Designing a minibinder against a Giardia ARF GAP

The target was an ARF GAP from Giardia intestinalis, possibly a single domain of the full protein. ARF GAPs stimulate GTP hydrolysis by small GTPases of the ARF family.

Target sequence: MESDPLRNRLLAAQKATGTTCFDCGAKNPTWASIKLGIFLCMSCAGRHRSYGTHISFVRSLTLDKWTEDQVQLVEVGGNDSLLQYLQQEGISRPLQYQQTDLSSYRELLQERAAASYRNADPQKQSSSASSGSKAQPQAVVNTMVEDSPYRRTLGKIVRLE

The site comprised a helical stretch from M42 to R49, the strand residues W31 and S60 with their adjoining loops, part of the N-terminal helix, and a helix and loop near the C-terminus.

The starting binder, 79 residues long, had this sequence: SVDEQVDELERLLKEIAKMEGVDYDEFMKFIHENMTEEDIDKIHQKIVEMIEKGEAFEDQYLELQAEYMYKFYYENYLN

Computed backbone of the complex, before any changes:
């Protein structure tokens, strides 16, 4: 059986409008903010996760399963689409996600997605994010004095050649 | 160099542990104790196949490797 059709569409969208991270410019981002239709590197996606899902809902292009509705949002969006919107609204970059009201843009993407299905026949587009991650990294100061015990394992795992 | 690649892989693994809210030492202990050479070869081959099909680029190799190592942990320990 060939590749997952939704994954193929997702990779095509990434190649077309998400070849660099929207926030930092890193090449070939493997994450996306679905509600904003933009592509992000892992580090920037991690920062977006702290904003809350009402601002930015991030998914991995490689680790997560995507629904048709989610793929369509990044297809009708893309990095250039948000960039154009910000320019039209006079909103400067770097974008201050927590202080900028992007609800009109999210609605615009929903309308575009509905139009690509059925000439603006809106549907309930519910994405249930199961939240469950809240484990605090245990950042209590414990300086590891020696080599990480995992470094030799990582050396065995690295196989670029 | 291998040292640079190991440094970057370690950084990426720490980043994904932070993003997923899992303890890095627990994640890496599981990898160390349970990921076999066969598992490592399977991950390598999957990434190479993605690159050959144009589904990924060579400079994504270490990021993809970190992601598949986390998937291994998730599927065999957390799930």

All structures and effects on binding were computed, not measured, and may be mistaken. The starting design could not be placed reliably on the target. It served as the first template, the best design so far, on which each mutant was built and against which it was judged. Changes always refer to the binder.

1. With E15I in helix 1 and F57E in the loop before helix 4, the mutant was far more likely to bind, by the model. A defined complex appeared, with binder I15 against target M42 and S43, and binder E57 against target N28. Plausibly isoleucine suited the nonpolar methionine and glutamate suited a polar loop, but their contributions could not be separated. This became the template.

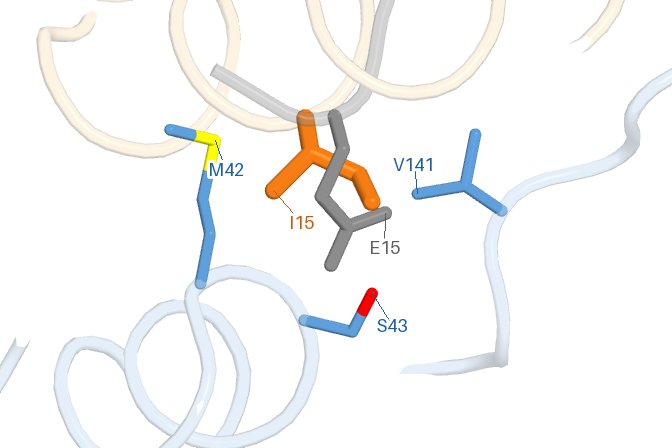
E15I beside target M42, S43 and V141, with the old side chain gray, the new one orange and target residues blue. Here and below, any dashes link polar atoms that lie close in one sampled model; the text goes by what most predictions agree on, which may be fewer bonds.

2. E20L in helix 1 and I40M in helix 3 came out far behind in the prediction. Binder E20 had formed a salt bridge with target R49, and binder I40 had rested on target I157; the mutant had no reliable placement. Leucine cannot pair with arginine's charge, and methionine is more flexible than isoleucine, so either change could have been responsible.

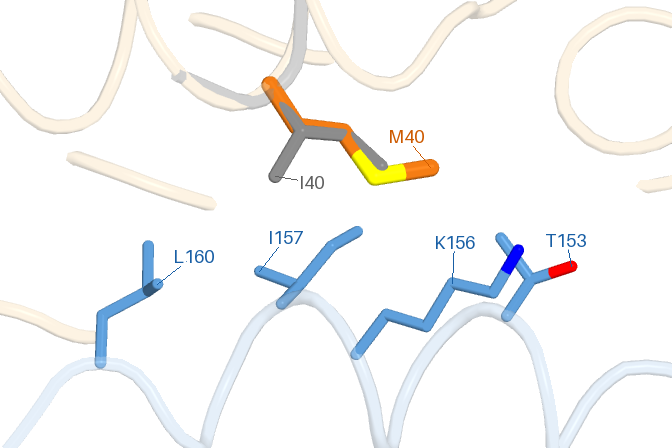
I40M, overlaid on the template's pose, near target T153, K156, I157 and L160.

3. E67M, in helix 4, was predicted to impair binding. The glutamate had hydrogen-bonded to target T30, W31, S60 and T62 while lying against M42 and L63. Methionine packed against target W31, M42 and L63 but made none of those bonds. Elsewhere, binder Q65 gained a bond to the backbone of target I157, and binder I15 left target M42. The pocket seemed to need a polar tip as well as packing.

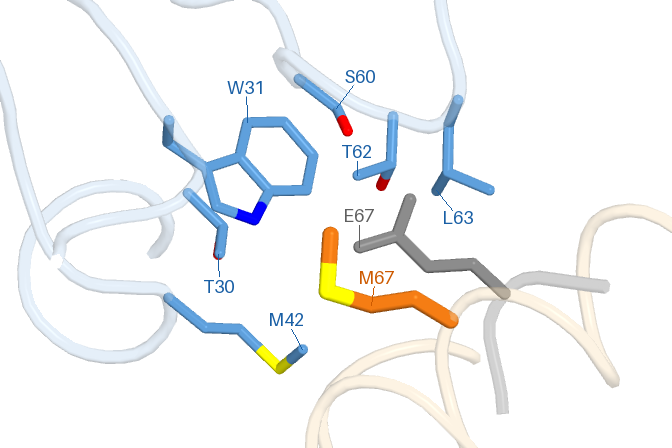
E67M among target T30, W31, M42, S60, T62 and L63.

4. The pair D25E, in helix 2, and E67D was expected to reduce affinity sharply. Binder D25 had only grazed target Y150, whereas E67 had been extensively hydrogen-bonded, and the mutant lost its defined pose. Aspartate keeps the charge but is one methylene shorter, so it may have fallen short of target S60 and T62. An effect of D25E could not be excluded.

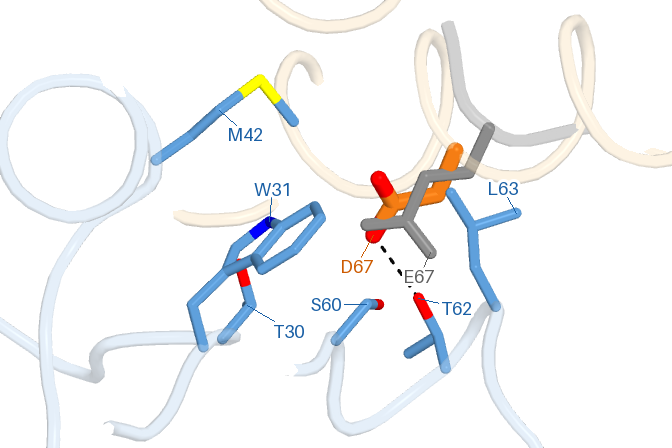
E67D with target W31, S60 and T62 nearby.

5. L12I, in helix 1, left the design much less likely to bind, by the model. The leucine had leaned on target M42, and with isoleucine no convincing complex emerged. As the two are isomers, shape was the likely cause: branching at the beta carbon moves bulk toward the backbone and is less favorable in a helix.

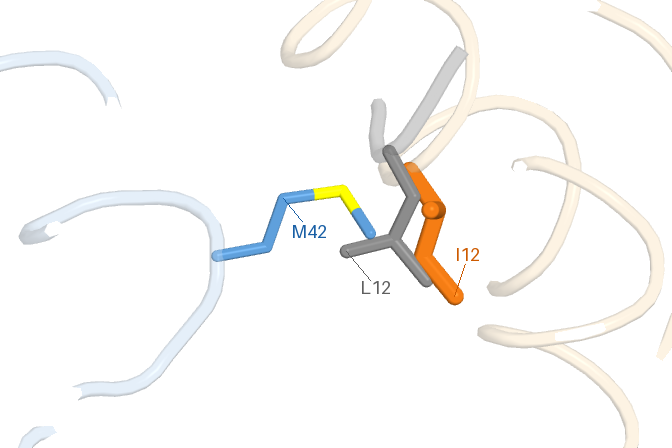
L12I next to target M42.

6. The helix 1 change I16A came out behind in the prediction. Isoleucine had packed against target M42, which alanine hardly reached. Binder L13 also lost contact with target L154, although binder H44 gained a hydrogen bond to the backbone of target I157. A methyl group was probably too small to cover the methionine.

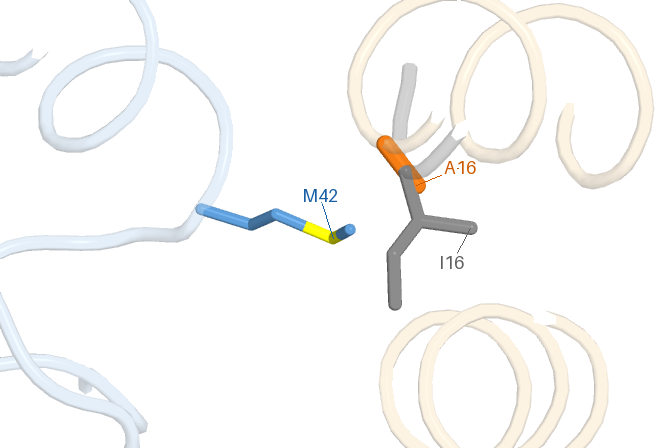
I16A next to target M42.

7. Together, E63L and E67Y in helix 4 were predicted to impair binding severely. Binder E63 had hydrogen-bonded to target T30 and the backbone of M42, also packing against that methionine, while E67 had occupied its polar pocket. The mutant could not be placed with confidence. Both carboxylates were gone and a bulky ring had arrived, so the loss could not be assigned to one change.

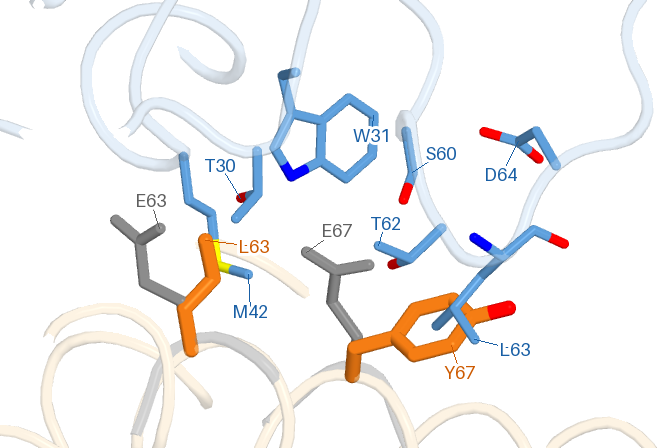
E63L and E67Y, overlaid on the template's pose, near target T30, W31, M42 and T62.

8. E55Y, in the loop before helix 4, fell far behind in the prediction. The glutamate had made a salt bridge with target R7 and lain against target L11; with tyrosine there was no dependable pose. A ring might pack against leucine, but it cannot balance arginine's charge, which suggested that the ion pair helped anchor this loop.

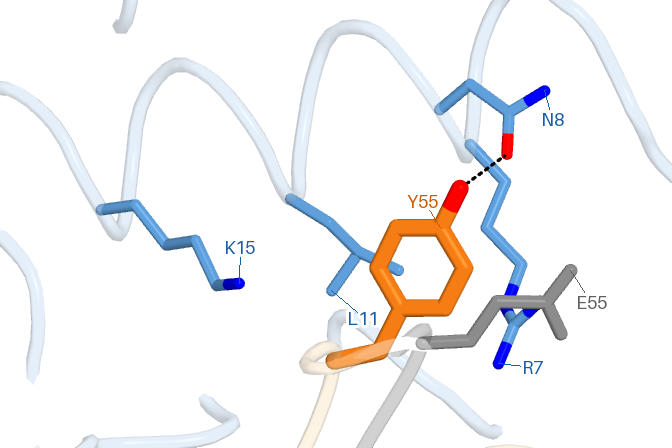
E55Y facing target R7, N8, L11 and K15.

9. Q60N, in helix 4, was expected to enhance affinity greatly. Like glutamine, asparagine hydrogen-bonded to the backbone of target N28 and touched target T30, but it no longer packed against N28. Binder I15 lost contact with target M42, and binder E67 lost its bond to target T30. The shorter amide may have held its bond with less flexibility, though the contacts did not explain so large a gain. The mutant became the template.

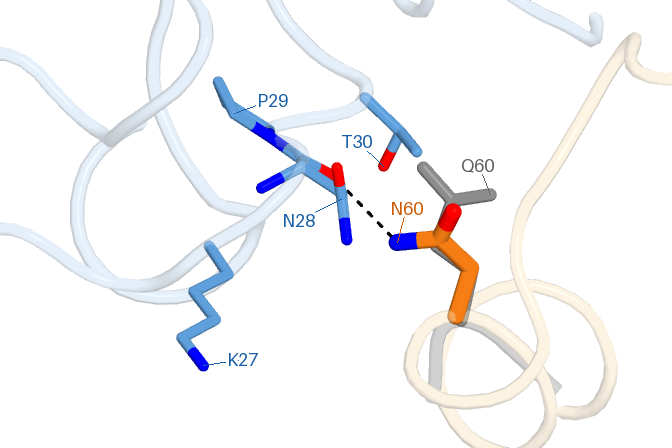
Q60N beside target K27, N28, P29 and T30.

10. After E63K, binding was far less likely, by the model. Binder E63 had packed against target M42 and hydrogen-bonded to its backbone, and the lysine mutant had no well-defined position. A carboxylate can accept a bond from a backbone NH, whereas lysine's ammonium cannot. Positive charge may also have been unwelcome at this spot.

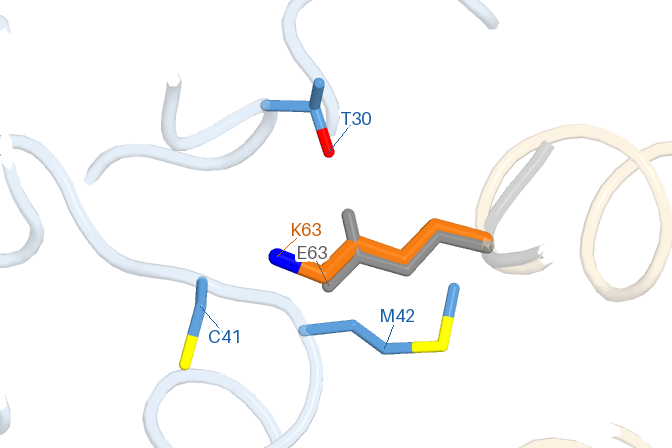
E63K, overlaid on the template's pose, near target T30, C41 and M42.

11. Q5M in helix 1, with E63D and L64I in helix 4, was predicted to improve binding. Binder positions 5 and 64 kept their partners, target V158 and T62 respectively. Binder D63 only brushed target T30 and M42, so the backbone bond made by glutamate was evidently dispensable here. Binder I15 regained target M42 and binder H44 bonded to the backbone of target I157, while binder E67 lost its bond to target W31. Methionine may have suited the valine better than glutamine did, but no change was tested alone. All three passed into the new template.

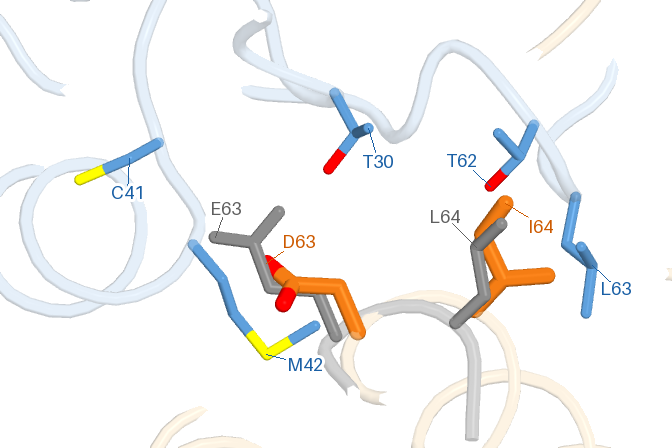
E63D and L64I near target T30, M42, T62 and L63.

12. The mutant carrying I16L and E20Y came out behind in the prediction. Leucine still met target M42, but tyrosine traded the salt bridge with target R49 for packing on target W31 and L63 and a hydrogen bond to target D64. The binder shifted. Its E67 regained bonds to target T30 and W31 but stopped packing on W31, its E10 lost a bond to target S148, and its K71 left target L63. The new contacts apparently did not repay the losses.

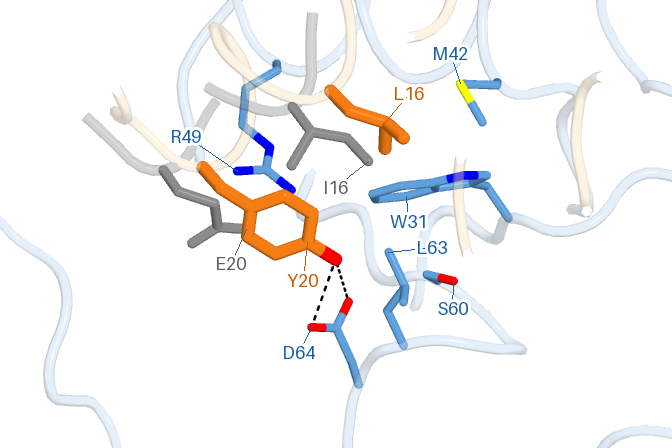
I16L and E20Y near target W31, M42, R49, L63 and D64.

13. Y61F and E67M, both in helix 4, were expected to reduce affinity. Binder Y61 had rested on target L160, whereas phenylalanine found no lasting partner. Methionine kept the packing on target W31, M42 and L63 but gave up the bonds to S60 and T62, and binder I16 left target M42. This agreed with mutant 3, although Y61F may have contributed.

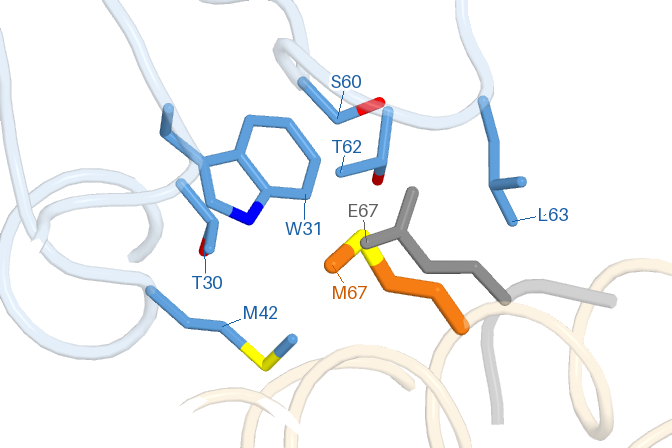
E67M among target W31, M42, S60, T62 and L63.

14. E20Y alone was predicted to impair binding greatly. Tyrosine again exchanged target R49 for W31, L63 and D64, and the pose moved. Binder E67 gained bonds to target T30 and W31 but lost its packing on W31, while binder I64 and Y68 parted from target T62 and L63, respectively. The salt bridge probably helped hold the binder in register. The contacts left unclear why mutant 12 suffered less.

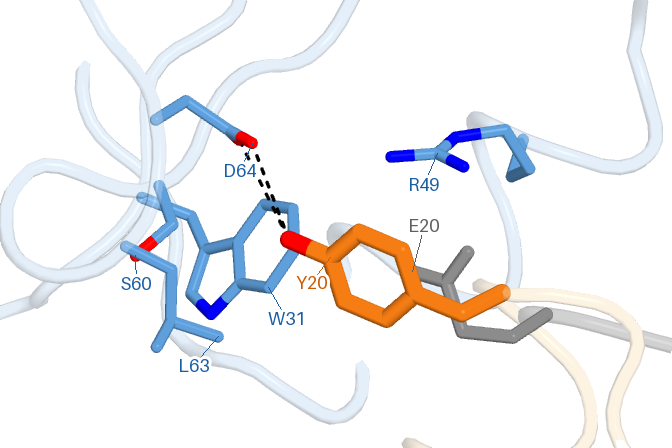
E20Y near target W31, R49, S60, L63 and D64.

15. Combining L12Y, E20Y and E67M made the design less likely to bind, by the model. Binder Y12 kept contact with target M42, binder Y20 lay on target W31 without the R49 salt bridge, and binder M67 packed without bonding to target S60 or T62. Binder D63 gained a bond to target T30, but binder H32 left target Y150 and binder H44 lost its bond to target I157. The lost polar contacts were a plausible cause, though they did not explain a milder setback than with E20Y alone.

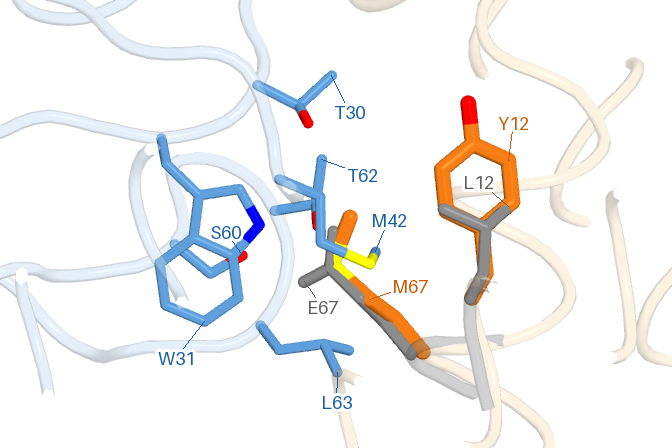
L12Y and E67M near target W31, M42, S60 and T62.

16. R11Y in helix 1, D41L in helix 3 and E67K came out far behind in the prediction. Tyrosine packed against and hydrogen-bonded to target S43, which arginine had only skimmed, and binder position 41 had no stable contact before or after. Lysine kept target L63 but abandoned W31, M42, S60 and T62, forming a salt bridge with target D64. As the pose shifted, binder E37 and I40 reached target L160 and binder H44 exchanged target I157 for E161, while binder L9 and I16 lost target V158 and M42, respectively. Charge reversal at position 67 was the likeliest cause, though it was not isolated.

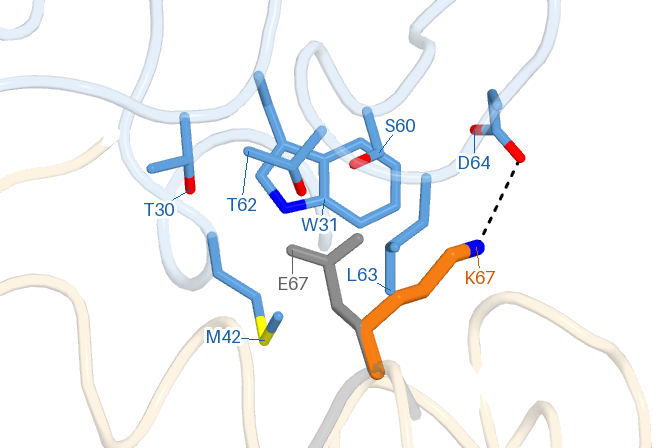
E67K near target W31, S60, T62, L63 and D64.

The best design was mutant 11, which carried Q5M, E15I, F57E, Q60N, E63D and L64I. It had a confidently modelled interface and was far more likely than the start to bind, by the model.

Final sequence: SVDEMVDELERLLKIIAKMEGVDYDEFMKFIHENMTEEDIDKIHQKIVEMIEKGEAEEDNYLDIQAEYMYKFYYENYLN

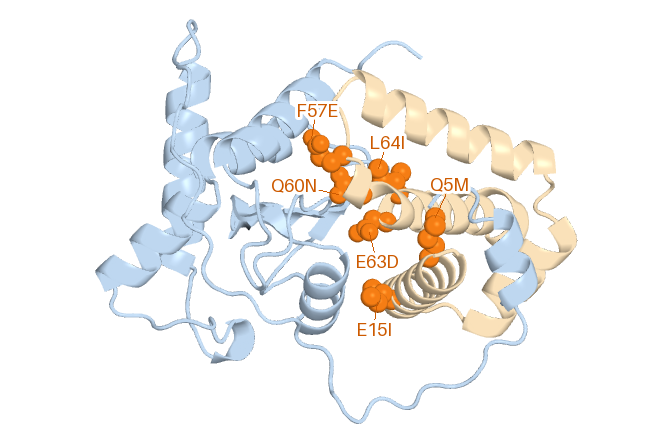
The final complex, with the target pale blue, the binder pale orange and side chains differing from the start as orange spheres.

The predictions favored nonpolar cover for target M42, supplied by binder L12, I15 and I16, and disfavored isoleucine at 12 or alanine at 16. Around this patch they favored binder glutamates: E20 for target R49, E55 for target R7, and E67 for target S60 and T62. Every mutant that replaced one of these fell behind. They also favored the short amide of binder N60 against the backbone of target N28, and accepted either acidic residue at binder position 63, but not lysine.

The modelled interface extended to the target's C-terminal segment, where binder D3, D7 and E10 paired with target R151, and binder M5, V6, L9, L13, M28, I40 and M69 covered target L154, I157 and V158. These positions were largely untested. Overall, the predictions favored preserving the acidic anchors and close nonpolar fit, and avoiding aromatic or positive replacements for those anchors, even when they made new contacts.